# Fitting a Helical Minibinder to a Vgr OB-Fold Domain

A positively charged arginine stands on one loop of this site, beside stretches of greasy and acidic residues. The target is a Gp5/Type VI secretion system Vgr protein OB-fold domain-containing protein from Betaproteobacteria, and the binder is a 74-residue miniprotein that meets it with two helices.

Target sequence: MDYGLMPGRYPAIVRSYNQARRTCRVEIPGLTDGADVLPEAEIEYPIGDKSRAGANTTEIEMLAGDTVWVAFLAGDPRYPIITGYRNPQAGNSADWRRWHHPNMELLADGTMRLAVGPSEIVLTPDGIAIRGPRIDLN

Starting binder: DEESEEEENEKIKKQLRKLRRKLASLLRKLRRQLAREAAGGGNSPEDRRITQELIRKIVFSYRWIQYLEEQLQQ

In silico complex, binder last:
Amino acid sequence: MDYGLMPGRYPAIVRSYNQARRTCRVEIPGLTDGADVLPEAEIEYPIGDKSRAGANTTEIEMLAGDTVWVAFLAGDPRYPIITGYRNPQAGNSADWRRWHHPNMELLADGTMRLAVGPSEIVLTPDGIAIRGPRIDLN
Amino acid sequence: DEESEEEENEKIKKQLRKLRRKLASLLRKLRRQLAREAAGGGNSPEDRRITQELIRKIVFSYRWIQYLEEQLQQ
Repeated sequence: MDYGLMPGRYPAIVRSYNQARRTCRVEIPGLTDGADVLPEAEIEYPIGDKSRAGANTTEIEMLAGDTVWVAFLAGDPRYPIITGYRNPQAGNSADWRRWHHPNMELLADGTMRLAVGPSEIVLTPDGIAIRGPRIDLN
Repeated sequence: DEESEEEENEKIKKQLRKLRRKLASLLRKLRRQLAREAAGGGNSPEDRRITQELIRKIVFSYRWIQYLEEQLQQ
């Protein structure tokens, strides 16, 4: 019987990101204090878009200092999983939704639409429509 | 490369020495806490919190030792 289980979520801090493995080394206060070698945590990816061999699963680059929640796979502390960001308490915007990366790609099979009230940009296989009360070209 | 692997292994061995000392210390603290309970004290809410914290640290340290020992065998 394995009495050595650690259920629940633990606050943690990302110390490095390994892009090749898609993992992070994490500091878990009270558990890893003073450690020279930190646990390597998987990142729980959100369920969102269809995937063919993982192509549509967006890679998540994490930065040192990011505050996260960690759970342990089946409670085993050797296998931490980052389950989400913790509340950063500052820095994130209430007004904006932001993505930031060297390249961005959005693909749709039928229609893609960006809209604010009557203003919109609509892409279809047949063309691109740009509509609004005013369109300024620079 | 072989030199980079040896540097990582020495870092792991250093960590293992620290963890084994930490585990020994934690086990002594837990033994003292359990002796207090057996003697008729040591069952307040604060004592329960201390015991739970010790157990969590022991479990983590024990499992992390296992993991690091496995890394050295590779």

The structures and effects described here are model predictions, and none has been checked by experiment. Each round changed the template, meaning the leading binder at that point.

## The Arg78 loop and its surroundings

The first round changed arginine 63 to threonine and tryptophan 64 to methionine, both in helix 2, and the predicted effect was neutral. Thr63 stayed against the target's Pro77 and Arg78 without the old clash of positive charges. Met64 turned toward the same pair, leaving the target's Leu38 and Pro39, so a gain may have offset a loss.

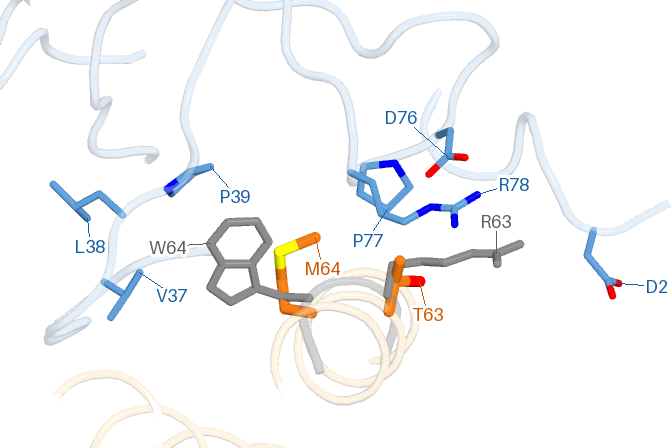
Arginine 63 to threonine and tryptophan 64 to methionine near target Leu38, Pro39, Pro77 and Arg78, with old side chains gray, new ones orange and target residues blue. The close-ups each come from a single predicted structure, whose polar contacts are dashed; the text counts only contacts that most of the models share.

Changing lysine 11 to leucine, in helix 1, was expected neither to help nor to hurt. Both side chains only grazed the target's Asp36 and Val37, probably leaving leucine little surface to bury.

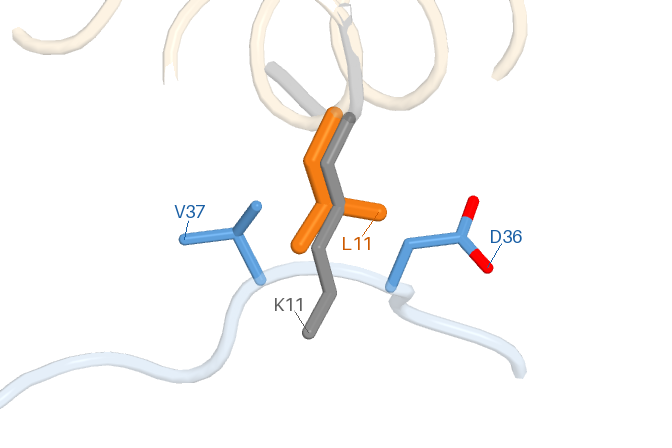
Lysine 11 to leucine, with target Asp36 and Val37.

Glutamine 66 to arginine, in helix 2, was predicted to weaken binding sharply. The glutamine had brushed the target's Arg78, and the variant could not be placed reliably. Repulsion from another positive charge beside Arg78 is a plausible cause.

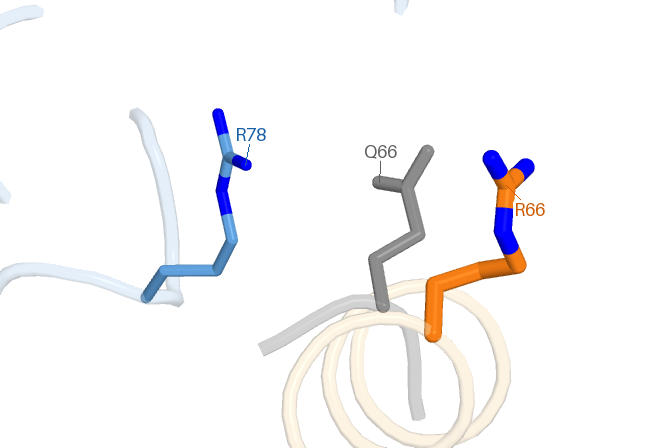
Glutamine 66 to arginine, with target Arg78.

## Around Met6, Leu31 and Asp36

Round four paired arginine 56 to serine with valine 59 to threonine, leaving predicted binding about level. In helix 2, the short Ser56 largely lost arginine's contact with the target's Met6. Thr59, shaped much like valine, still lay against target Gly4 and Met6.

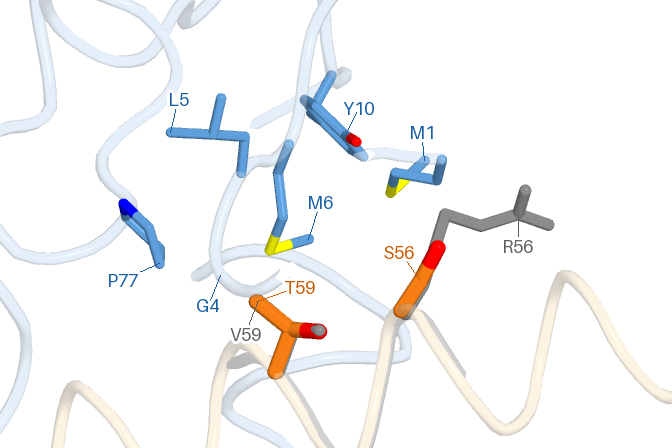
Arginine 56 to serine and valine 59 to threonine, with target Gly4 and Met6.

Lysine 14 to asparagine in helix 1 and lysine 57 to glutamine in helix 2 together had little predicted effect. Asn14 loosened the contact with target Asp36, while Gln57 skimmed target Gly30 and Leu31 as lysine had. Neither positive charge appeared essential.

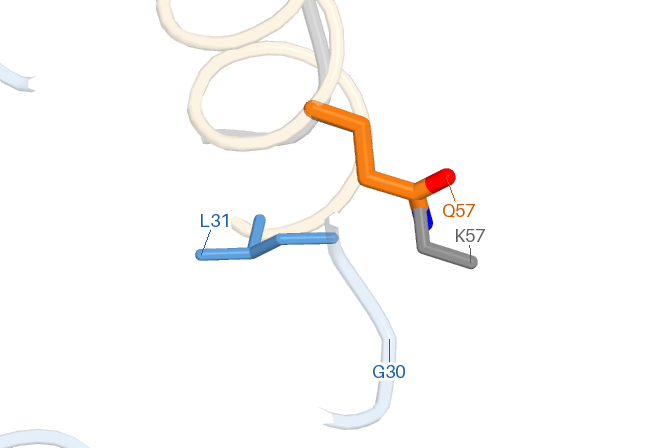
Lysine 57 to glutamine, with target Gly30 and Leu31.

Next came lysine 18 to isoleucine and arginine 63 to methionine, again with no clear shift in predicted binding. Ile18, in helix 1, gave up a salt bridge to target Asp36 and a hydrogen bond to the Gly34 backbone. Met63 removed the charge beside target Arg78 and also reached Met1, which may have compensated.

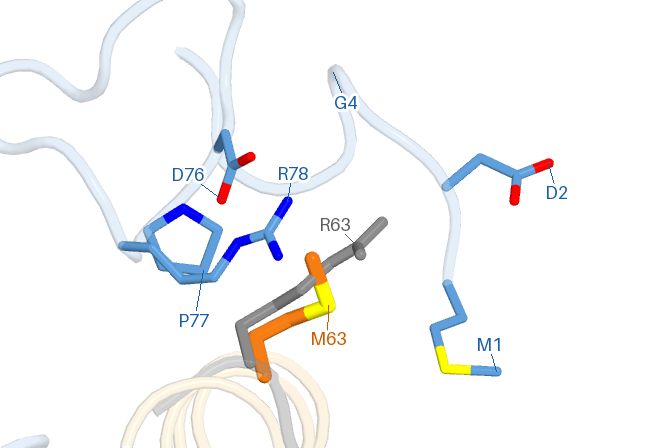
Arginine 63 to methionine, with target Met1, Pro77 and Arg78.

Arginine 56 to glutamine with phenylalanine 60 to isoleucine was expected to hurt badly. The model found no dependable arrangement for this complex. In the template, Arg56 had touched target Met6, while Phe60 spanned Met6, Leu31, Thr32 and Pro77. Since serine had been tolerated at 56, losing the broad aromatic ring is the likelier cause, though it was never tried alone.

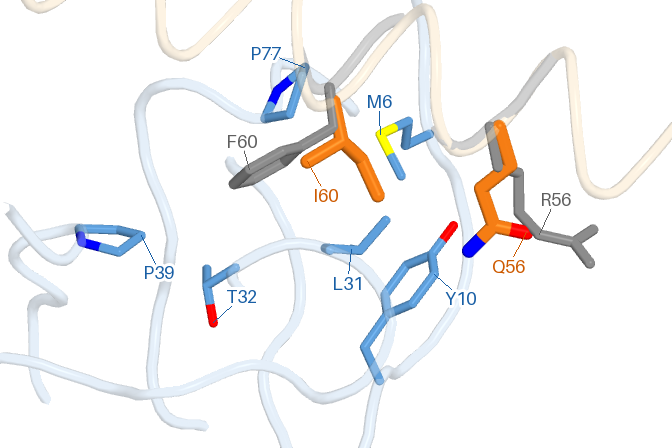
Arginine 56 to glutamine and phenylalanine 60 to isoleucine, laid onto the earlier design's pose, with target Met6, Leu31, Thr32 and Pro77.

Round eight combined glutamine 15 to glutamate with arginine 63 to glycine, and the pair was predicted to strengthen binding. In helix 1, Glu15 kept glutamine's hydrogen bond to the target's Asp36 backbone and added one to Val37, despite bringing a negative charge near Asp36. Gly63 mostly withdrew from target Pro77 and Arg78, and the binder's Phe60 shifted from Pro77 toward Pro39 and Phe72.

Removing the charge at 63 had brought no net gain in earlier pairings, so the new hydrogen bond or the repacking may have mattered more. Their shares cannot be separated, and both changes entered the template.

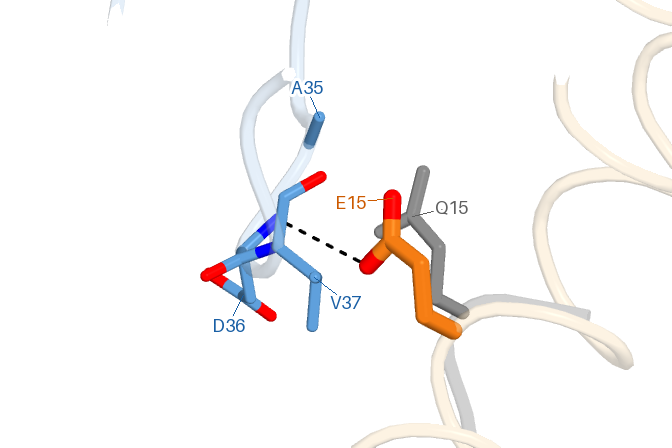
Glutamine 15 to glutamate, with target Ala35, Asp36 and Val37.

## The edges of helix 2

Lysine 57 to methionine left predicted binding essentially unchanged. Lysine had rested against target Gly30, and methionine only skirted Gly30 and Leu31, apparently too peripheral for a greasy side chain to pay off.

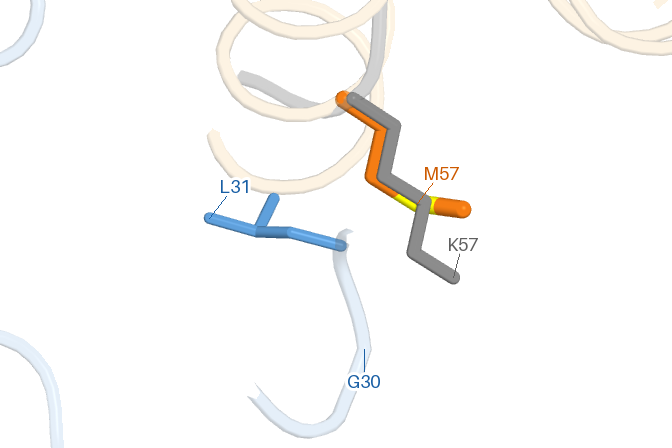
Lysine 57 to methionine, with target Gly30 and Leu31.

For tyrosine 67 to tryptophan, the predicted effect was also neutral. Either ring lay against target Arg78, a natural partner for an aromatic face, and the larger one found no additional residue to touch.

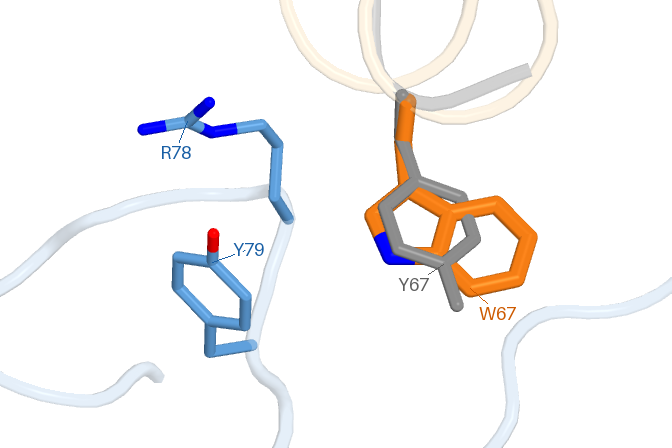
Tyrosine 67 to tryptophan, with target Arg78 and Tyr79.

Glutamate 53 to methionine was expected to make little difference. Neither side chain held a lasting contact with the target, although the binder's nearby Arg56 traded target Tyr10 for Pro7.

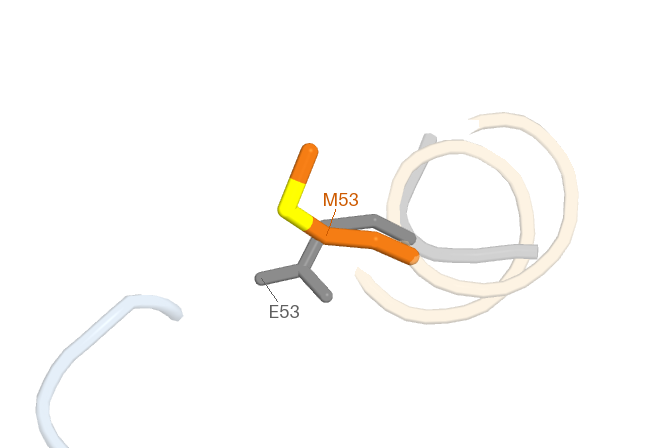
Glutamate 53 to methionine, with no target residue close enough to be drawn.

## The Val37–Pro39 patch and the target's N-terminus

Tryptophan 64 to phenylalanine was predicted to boost binding, and it was carried forward. Both rings covered the target's Val37, Leu38 and Pro39, so the contacts alone do not explain the gain. The smaller, wholly nonpolar ring may fit this hydrophobic patch more comfortably.

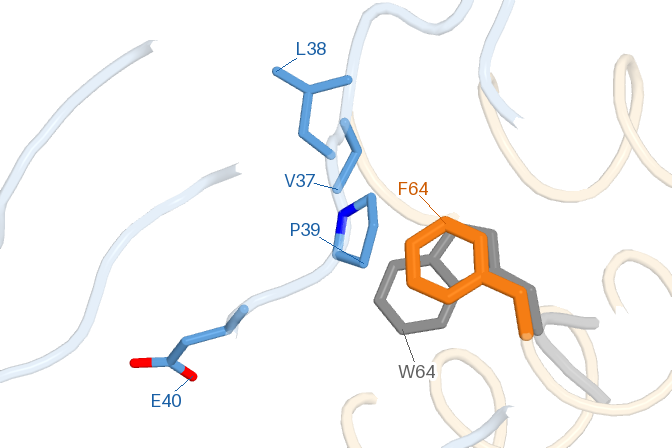
Tryptophan 64 to phenylalanine, with target Val37, Leu38 and Pro39.

Valine 59 to threonine then returned alongside tyrosine 62 to alanine, and the predicted effect was positive. Thr59 kept target Leu5 and Met6 while exchanging Tyr3 for Gly4. One helical turn along, Ala62 still met target Met1 and Tyr3 with far less bulk. The target's N-terminus may have settled more easily against this flatter surface, but neither change can take sole credit. Both joined the template.

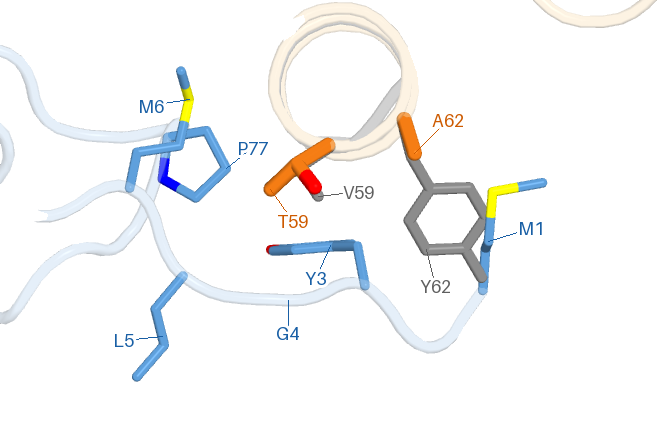
Valine 59 to threonine and tyrosine 62 to alanine, with target Met1, Tyr3, Gly4, Leu5 and Met6.

## The periphery of the interface

Aspartate 1 to serine with isoleucine 58 to valine barely moved predicted binding. These positions, at the binder's tip and in helix 2, had no persistent target contact before or after.

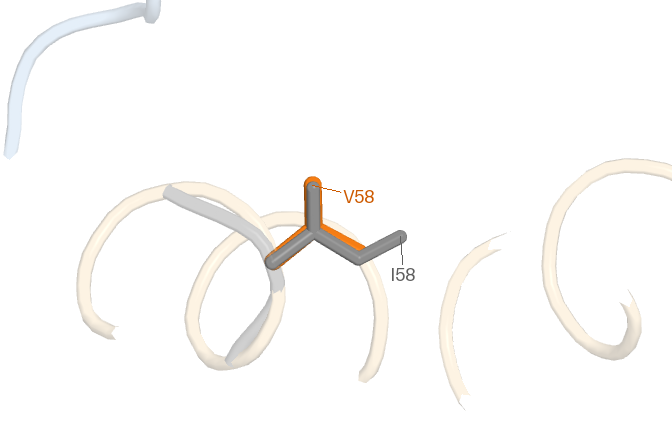
Isoleucine 58 to valine, with no target residue close enough to be drawn.

Arginine 56 to isoleucine and serine 61 to asparagine were together expected to leave binding much as it was. Ile56 weakened arginine's contacts with target Met6 and Tyr10, while Asn61 just reached Leu31, which serine had not. Once again, the arginine looked replaceable.

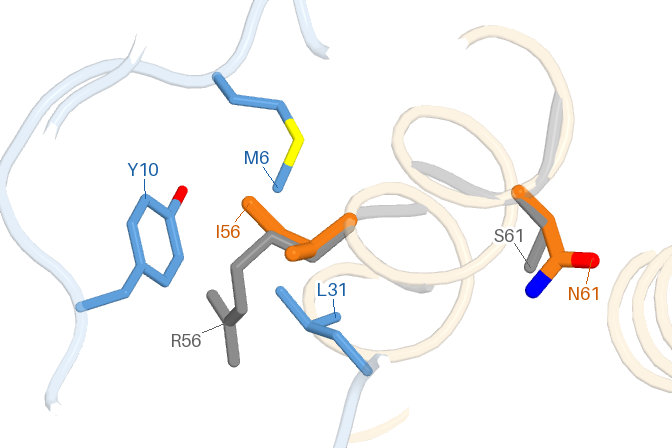
Arginine 56 to isoleucine and serine 61 to asparagine, with target Met6, Tyr10 and Leu31.

Glutamate 5 to proline had no appreciable predicted effect. Neither residue engaged the target, and proline, usually a helix breaker, was probably tolerated because it sat near the start of helix 1.

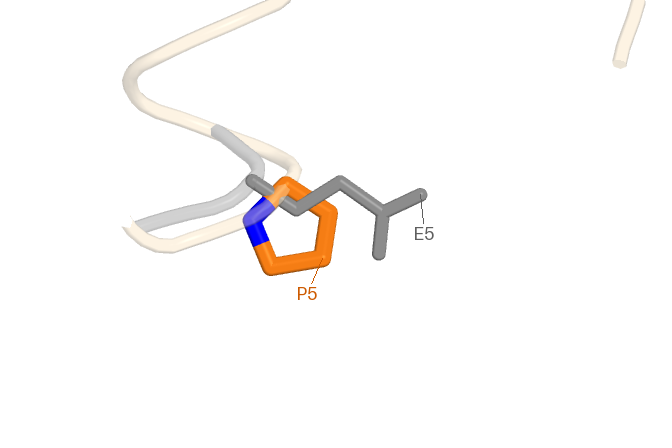
Glutamate 5 to proline, with no target residue close enough to be drawn.

Leucine 68 to arginine, in helix 2, was predicted to diminish binding greatly. Leucine had lightly touched target Val37, whereas arginine brought a positive charge near target Arg25. Helix 1 also rearranged its contacts: Lys22 gained a salt bridge to target Asp33, but Glu15 lost its contact with Ala35 and its hydrogen bond to the Asp36 backbone. Repulsion may have pushed the binder out of position.

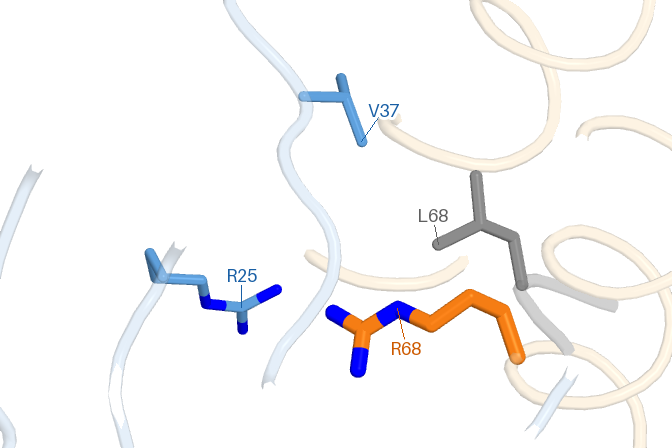
Leucine 68 to arginine, with target Arg25 and Val37.

## The whole interface

The best design overall was the template from round thirteen, carrying Glu15, Thr59, Ala62, Gly63 and Phe64. It was predicted to bind far better than the starting binder, with a confidently modelled interface.

Final binder: DEESEEEENEKIKKELRKLRRKLASLLRKLRRQLAREAAGGGNSPEDRRITQELIRKITFSAGFIQYLEEQLQQ

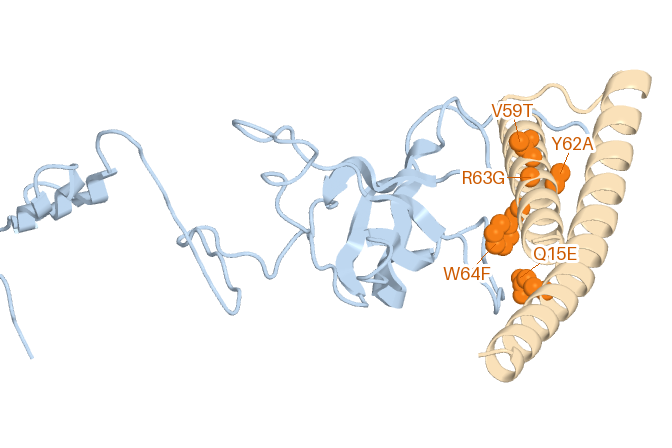
The final complex, with the target pale blue, the binder pale orange and side chains that differ from the start as orange spheres.

The predictions favor a hydrophobic center on helix 2, with the binder's Phe60 against target Met6, Leu31, Thr32 and Phe72, and Phe64 over Val37, Leu38 and Pro39. They also favor small side chains at 59, 62 and 63, facing the target's N-terminus and Pro77, although those arrived only in paired changes.

Polar contacts frame that center in the model. The binder's Glu15, Lys18 and Lys22 hydrogen-bond to the backbone of the target's Leu31–Val37 loop, and Lys18 also pairs with Asp36, though it was replaceable in one pairing. Target Arg78 is met by neutral Gln66, an aromatic ring at 67 and a salt bridge from Glu70.

Extra hydrophobicity at binder positions 11, 53 and 57 offered no predicted benefit. The predictions argue against arginine at 66 or 68, near the target's own Arg78 and Arg25, and, less certainly, against giving up the aromatic ring at 60.